Student: What surface of the target does this nanobody cover?

Tutor: It covers a largely helical patch on a DUF6855 domain-containing protein from Gammaproteobacteria, where hydrophobic side chains lie among polar and charged ones. Every structure and outcome here is computed, and none is measured.

Student: The target's sequence is MPIQTPTGTPFQYFINSEEAAIVIVTQNENRHDYQLSALVDLYQWLRNDCQGEWVYLGTKREQEEADPNTVEIWARSPNNPVNGFYGLTPGRRGQFATYIPSILEHMGVVEIEHNARNNRVRAIIR

The starting nanobody is QVQLVETGGGLVQTGGSLRLSCKASGRTFRYLVMGWFRQAPGKERDFVAKISLSGGTTTYADSVKGRFTISRDNASNMVYLLMNNLKPEDTAVYYCAAGYAIDDDIKIYLGDPYWGQGTQVTVSS

The two are predicted to dock like this:
Amino acid sequence: MPIQTPTGTPFQYFINSEEAAIVIVTQNENRHDYQLSALVDLYQWLRNDCQGEWVYLGTKREQEEADPNTVEIWARSPNNPVNGFYGLTPGRRGQFATYIPSILEHMGVVEIEHNARNNRVRAIIR
Amino acid sequence: QVQLVETGGGLVQTGGSLRLSCKASGRTFRYLVMGWFRQAPGKERDFVAKISLSGGTTTYADSVKGRFTISRDNASNMVYLLMNNLKPEDTAVYYCAAGYAIDDDIKIYLGDPYWGQGTQVTVSS
């Protein structure tokens, strides 16, 4: 399933239904695994809690502090539906905001800016 | 990681009623669109009914509209198919199915569906 990050870097993903995980494989063959529920939970949050307004992606590595009011901080927040990181691979549980919104964009349910930096995402509301 | 077990099949007379049950395992039931399919001998598996994550939206095959009702109980991880006014052409193995969906509008499924083993329904003349 080859797609691109918000800034245009190619990656592949597939869904491991048995493990309920999304597997991301980058060009350097690094692997990021996220809970499959991330796709449902992020879309619902963007649609219902954010009401279709733009939200900064704010991508950070696991070891970096995520900025307030971003997808990245939400994806590791103790107040999200999974009480913490959606990422499953120790040391690579961050960068959620690079990959998961891009999968939702590929599915046609969110809109992502494609600037050099400081990109935002919003749910498409019909 | 999702396991589905159907019960409630059996032999019933034309015009009768039957209620199928499907128990889903695991903690992910609230993320699942649930449905029923059926397969008659020598036929392909056909869609019967589906129900959204919240239970707010139901969809039926034309051949069962007005006779069958799908429902779900998220507290008990159960899905039901109430079948009224049964006809011989309803004879089939009925399968419970589940799929992750992005929201209640349920046009986008995530990954492969999960299937139960099936339960036989036989409607006699």

Numbering runs sequentially along each chain, without an antibody scheme. In what direction, if any, would the binder mutations Y31R+G99V move predicted binding?

Tutor: Sharply upward. In CDR1, R31 keeps the tyrosine's packing against target S37, V40 and D41, but replaces its hydrogen bond to D41 with a salt bridge. Binder position 99, in CDR3, makes no consistent contact either way. Charge pairing is a plausible cause, though the mutations aren't separated. This variant becomes the incumbent, the best design so far and the base for further mutations.

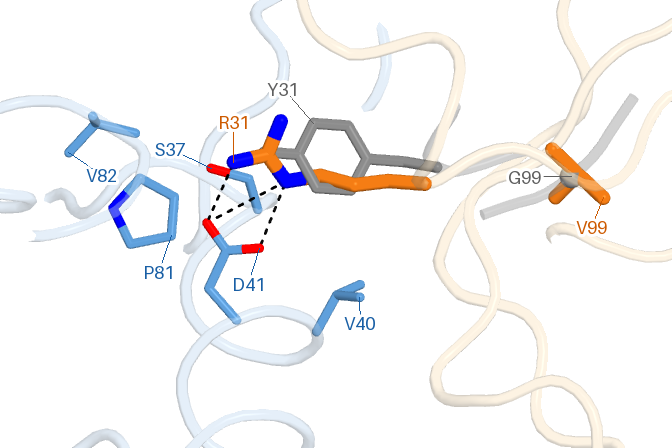
Y31R+G99V near target S37, V40 and D41, with old side chains gray, new ones orange and target residues blue. Only one of the repeated predictions is pictured each time, with dashes for its possible hydrogen bonds; the description keeps to bonds found in a majority of the models.

Student: Which direction does the modelled affinity move with L110P?

Tutor: Far downward. In CDR3, proline still meets target L39 and M107, as leucine does, but binder Q1 loses its backbone hydrogen bond to target E18, and binder R31 leaves target S37. Proline's constrained backbone may distort the loop.

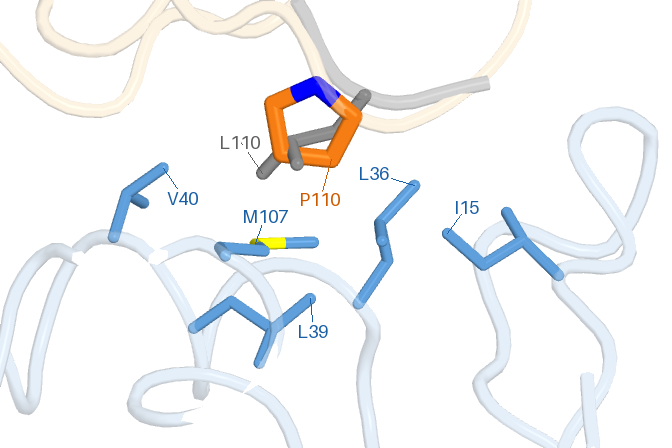
L110P beside target L36, L39 and M107.

Student: Should I expect I102D+Y114N to boost binding?

Tutor: No, expect a steep decline. In the incumbent's CDR3, I102 rests against target L39 and Y43, while Y114 lies on target S17 and hydrogen-bonds to its backbone. The variant cannot be placed reliably. Putting charge in a hydrophobic site and removing an aromatic ring could both hurt.

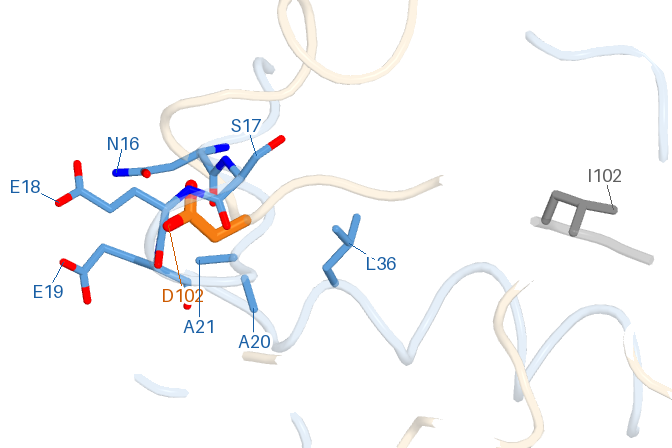
The I102D-containing variant laid onto the incumbent's pose, with target S17, E18 and L36.

Student: Where, if anywhere, would R31S+L110S take predicted binding?

Tutor: A long way down. Binder S31 touches only target V40, and S110 loses leucine's hold on target L39 and M107. The nanobody shifts, and its R30 takes over the salt bridge to target D41. Serine seems too short for either role, though the blame can't be divided.

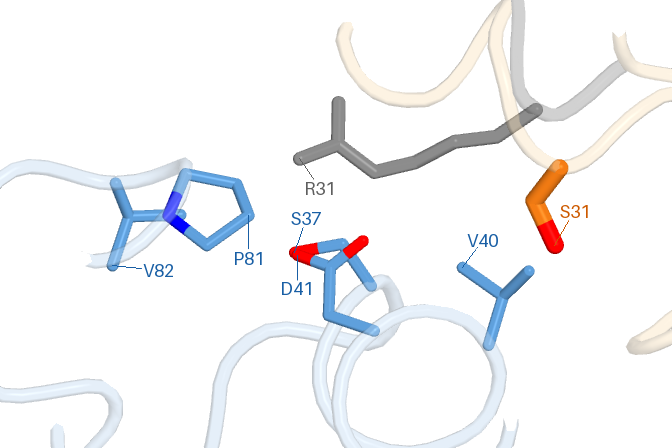
R31S beside target S37, V40 and D41.

Student: Which way does computed affinity go with I102Q+G111L?

Tutor: Steeply downward, with no dependable placement. Glutamine brings a polar amide to the site by target L39 and Y43, while leucine adds bulk where CDR3's G111 only grazes target I15 and S17. Either might spoil the fit.

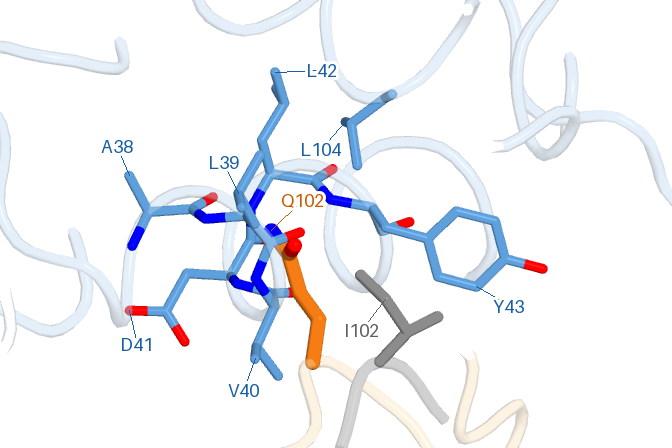
I102Q laid onto the incumbent's pose, near target L39, Y43 and L104.

Student: Should I expect L53Q to strengthen binding?

Tutor: Yes, a boost is predicted. In CDR2, L53 has no lasting contact, whereas glutamine brushes target V40 and Q44. A polar side chain may suit this edge, but such light contact explains little. L53Q joins the incumbent.

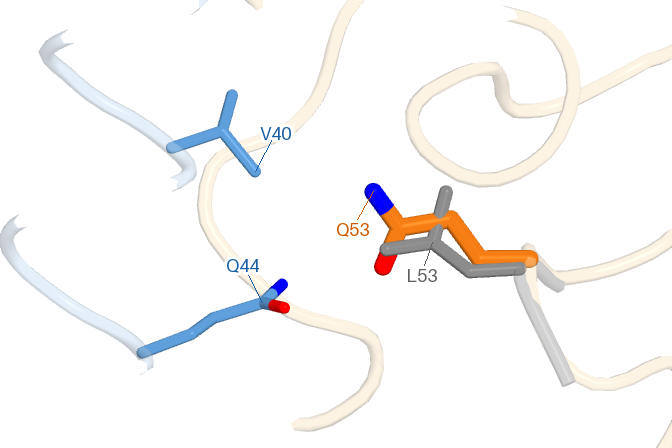
L53Q beside target V40 and Q44.

Student: In what direction, if any, would D105G+D112E move modelled binding?

Tutor: Strongly downward. CDR3 loses both the salt bridge from D105 to target R47 and the backbone hydrogen bond from D112 to target S17. The nanobody repositions, its R31 abandoning target D41 for the backbone of target E19. Either mutation could drive that shift.

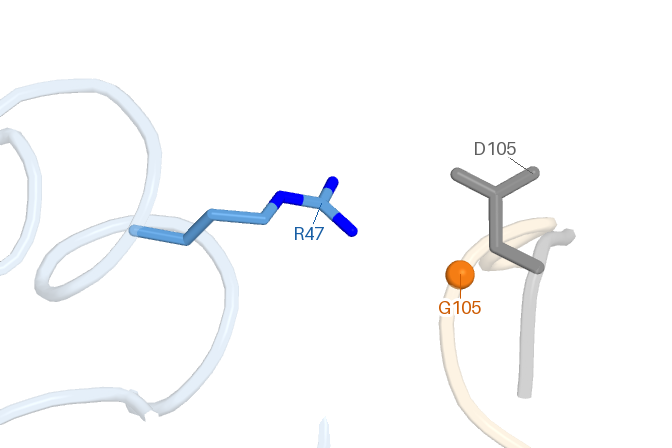
D105G beside target R47.

Student: Which direction does predicted affinity move with I102M?

Tutor: Downward. Methionine keeps the contact with target Y43 and the backbone hydrogen bond to target Q44, but trades target L39 for L104 and V109. Binder D105 also loses its salt bridge. Branched isoleucine seems to fit better than a longer, flexible hydrophobic chain.

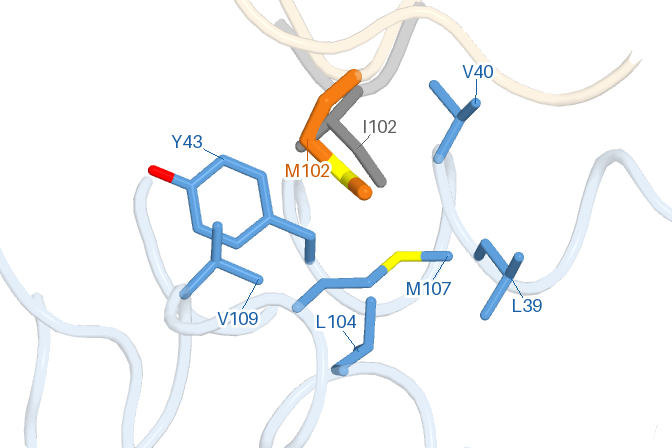
I102M among target L39, Y43, L104 and V109.

Student: Is a boost in binding likely from R31K+L110E?

Tutor: No, expect a large drop. No trustworthy arrangement emerges. Lysine preserves the positive charge that pairs with target D41, so I suspect the glutamate, which replaces a leucine nestled against target L36, L39 and M107. This pair can't establish that.

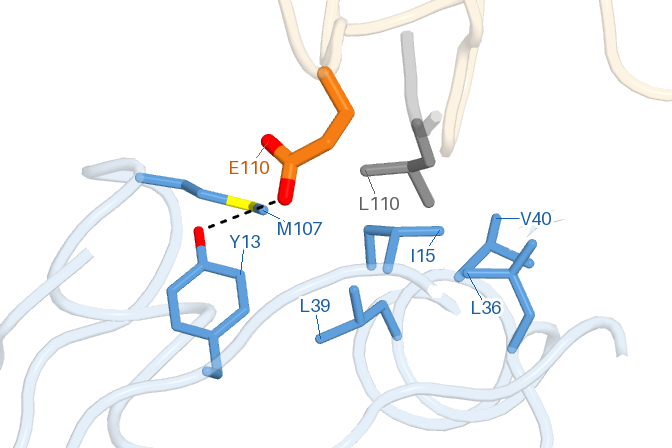
L110E near target L36, L39 and M107.

Student: How, if at all, would R31S+Q53W move computed binding?

Tutor: Far downward. Binder W53 leans on target Q44, but binder S31 gives up target S37 and the D41 salt bridge, keeping only V40. Both variants with S31 fare badly, which suggests arginine matters, although neither isolates it.

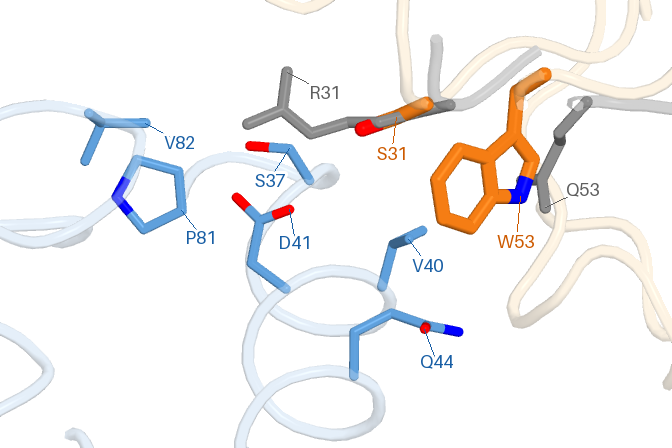
R31S+Q53W near target S37, V40, D41 and Q44.

Student: Which way does modelled affinity move with Y100E+Y114G?

Tutor: Sharply down, and the nanobody's position becomes uncertain. Two CDR3 rings disappear together, Y100 from target L36 and Y114 from target S17, so this variant can't show what each contributes.

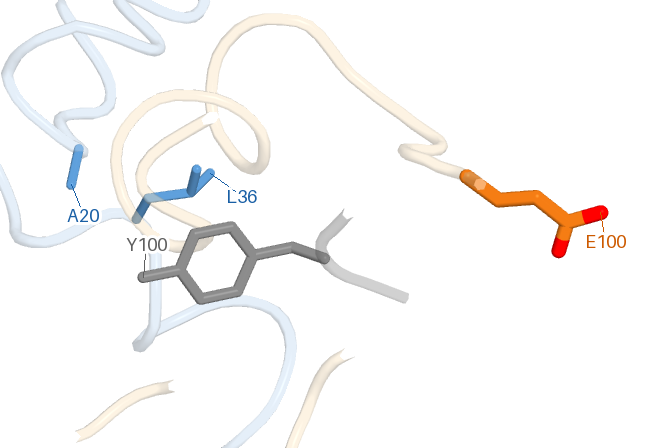
Y100E laid onto the incumbent's pose, near target A20 and L36.

Student: Should I expect tighter binding from I102Q+D105G?

Tutor: No, expect it to weaken greatly. There is no reliable complex to inspect, but the mutations remove the isoleucine against target L39 and Y43 and the acid paired with target R47. Each appears in an earlier losing pair, and neither alone.

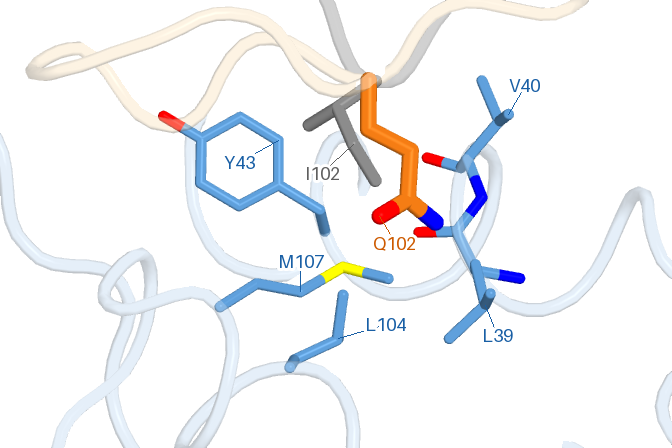
I102Q laid onto the incumbent's pose, near target L39, Y43 and M107.

Student: In what direction, if any, would Y100E alone move predicted binding?

Tutor: Steeply downward. This mutation suffices to leave the nanobody without a convincing placement. Tyrosine covers target L36, and a charged carboxylate is presumably a poor partner for that hydrocarbon side chain.

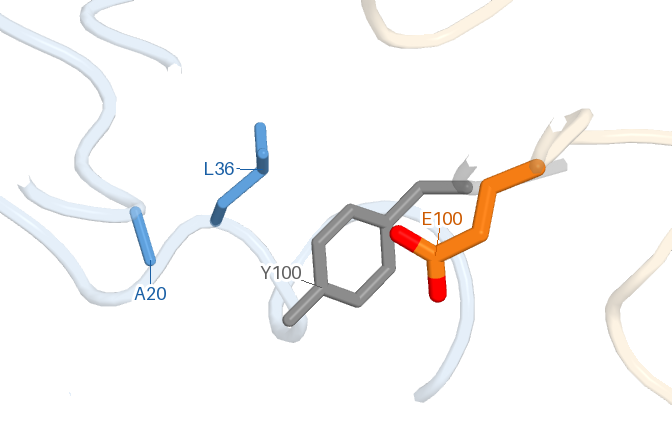
Y100E beside target A20 and L36.

Student: And which direction does computed affinity take with Y114G alone?

Tutor: Far downward too. Glycine loses both the packing and the hydrogen bond at target S17. The nanobody shifts, with CDR1 leaving target S37, V40 and D41 for E19. The tyrosine therefore seems to help orient the whole binder.

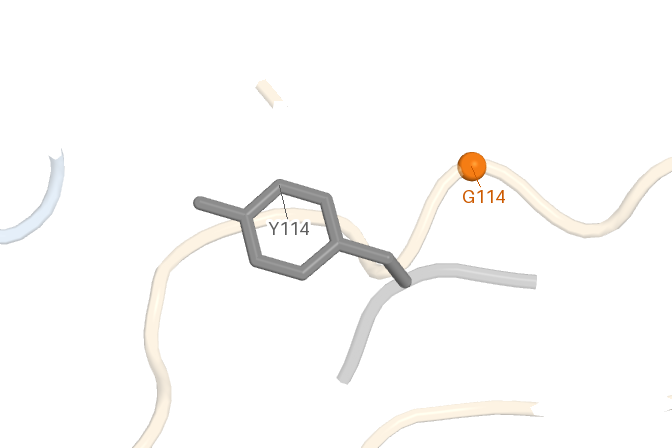
Y114G, with the old binder laid onto the new pose and no target residue close enough to draw.

Student: Should I expect L110V to boost binding?

Tutor: No, expect a decline. Leucine spans target L36, L39 and M107, whereas valine reaches only M107. Both are hydrophobic, so leucine's extra reach appears to matter.

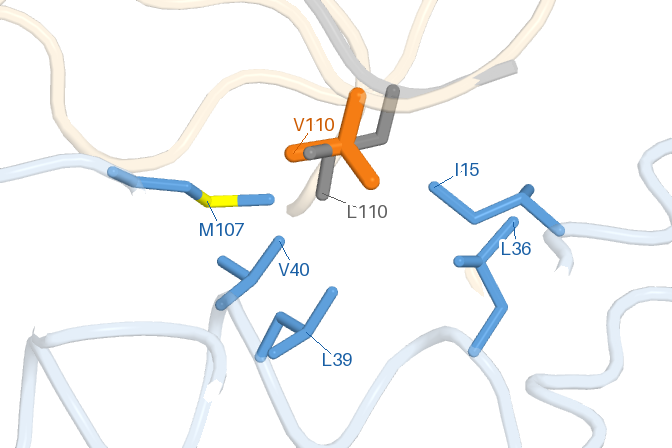
L110V beside target L36, L39 and M107.

Student: Where, if anywhere, would I106T+D112N move modelled binding?

Tutor: Upward. In CDR3, T106 keeps isoleucine's contacts with target Y43 and V109, and N112 keeps the backbone hydrogen bond to target S17. Binder I102 gains contact with target M107. Shedding a negative charge near target E18 and E19 might help, but neither mutation can take sole credit. Both enter the incumbent.

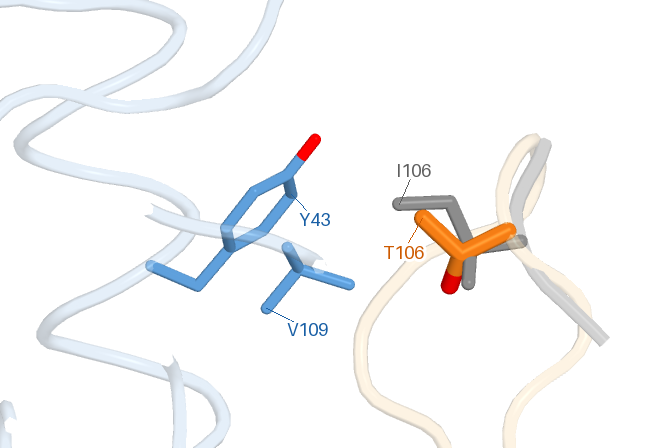
I106T beside target Y43 and V109.

Student: Which direction does predicted affinity move with D103F+I108V?

Tutor: Strongly downward. In CDR3, D103 lies against target Y43 and Q44, while phenylalanine meets Y43, V109 and R126. The shorter V108 loses target M107, and binder I102 comes away from target L39 and M107. Added bulk, lost reach or both may unsettle the loop.

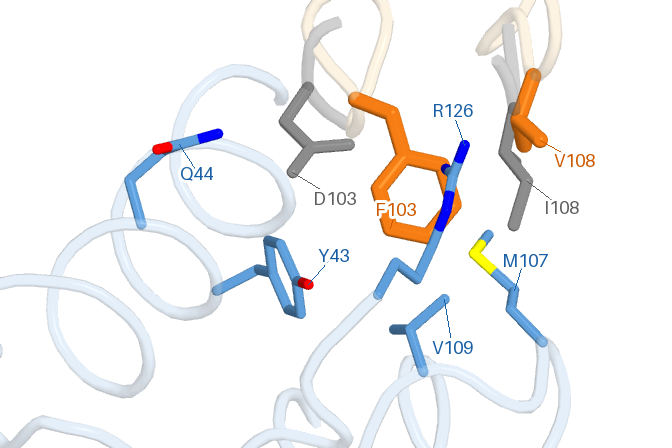
D103F+I108V among target Y43, Q44, M107, V109 and R126.

Student: Which design is best overall?

Tutor: The one carrying Y31R+L53Q+G99V+I106T+D112N. Its interface is confidently modelled, and it is predicted to bind far better than the start.

Its sequence is QVQLVETGGGLVQTGGSLRLSCKASGRTFRRLVMGWFRQAPGKERDFVAKISQSGGTTTYADSVKGRFTISRDNASNMVYLLMNNLKPEDTAVYYCAAVYAIDDDTKIYLGNPYWGQGTQVTVSS

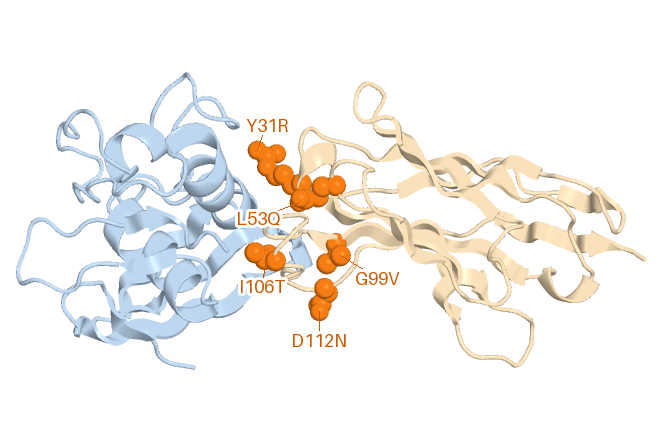
The whole final complex, with the target pale blue, the binder pale orange and side chains that differ from the start as orange spheres.

Student: So what does this target want from a binder?

Tutor: The predictions favor a closely fitted, hydrophobic CDR3 over target L36, L39, Y43 and M107, with tyrosine at binder position 100, isoleucine at 102, leucine at 110 and probably isoleucine at 108. Around that core, they favor binder Y114 and a backbone hydrogen bond from position 112, both at target S17. Paired mutations also point to arginine at binder position 31, facing target D41. They disfavor removing either tyrosine ring or putting charge or proline in the core, where even methionine at 102 or valine at 110 lowers expected binding.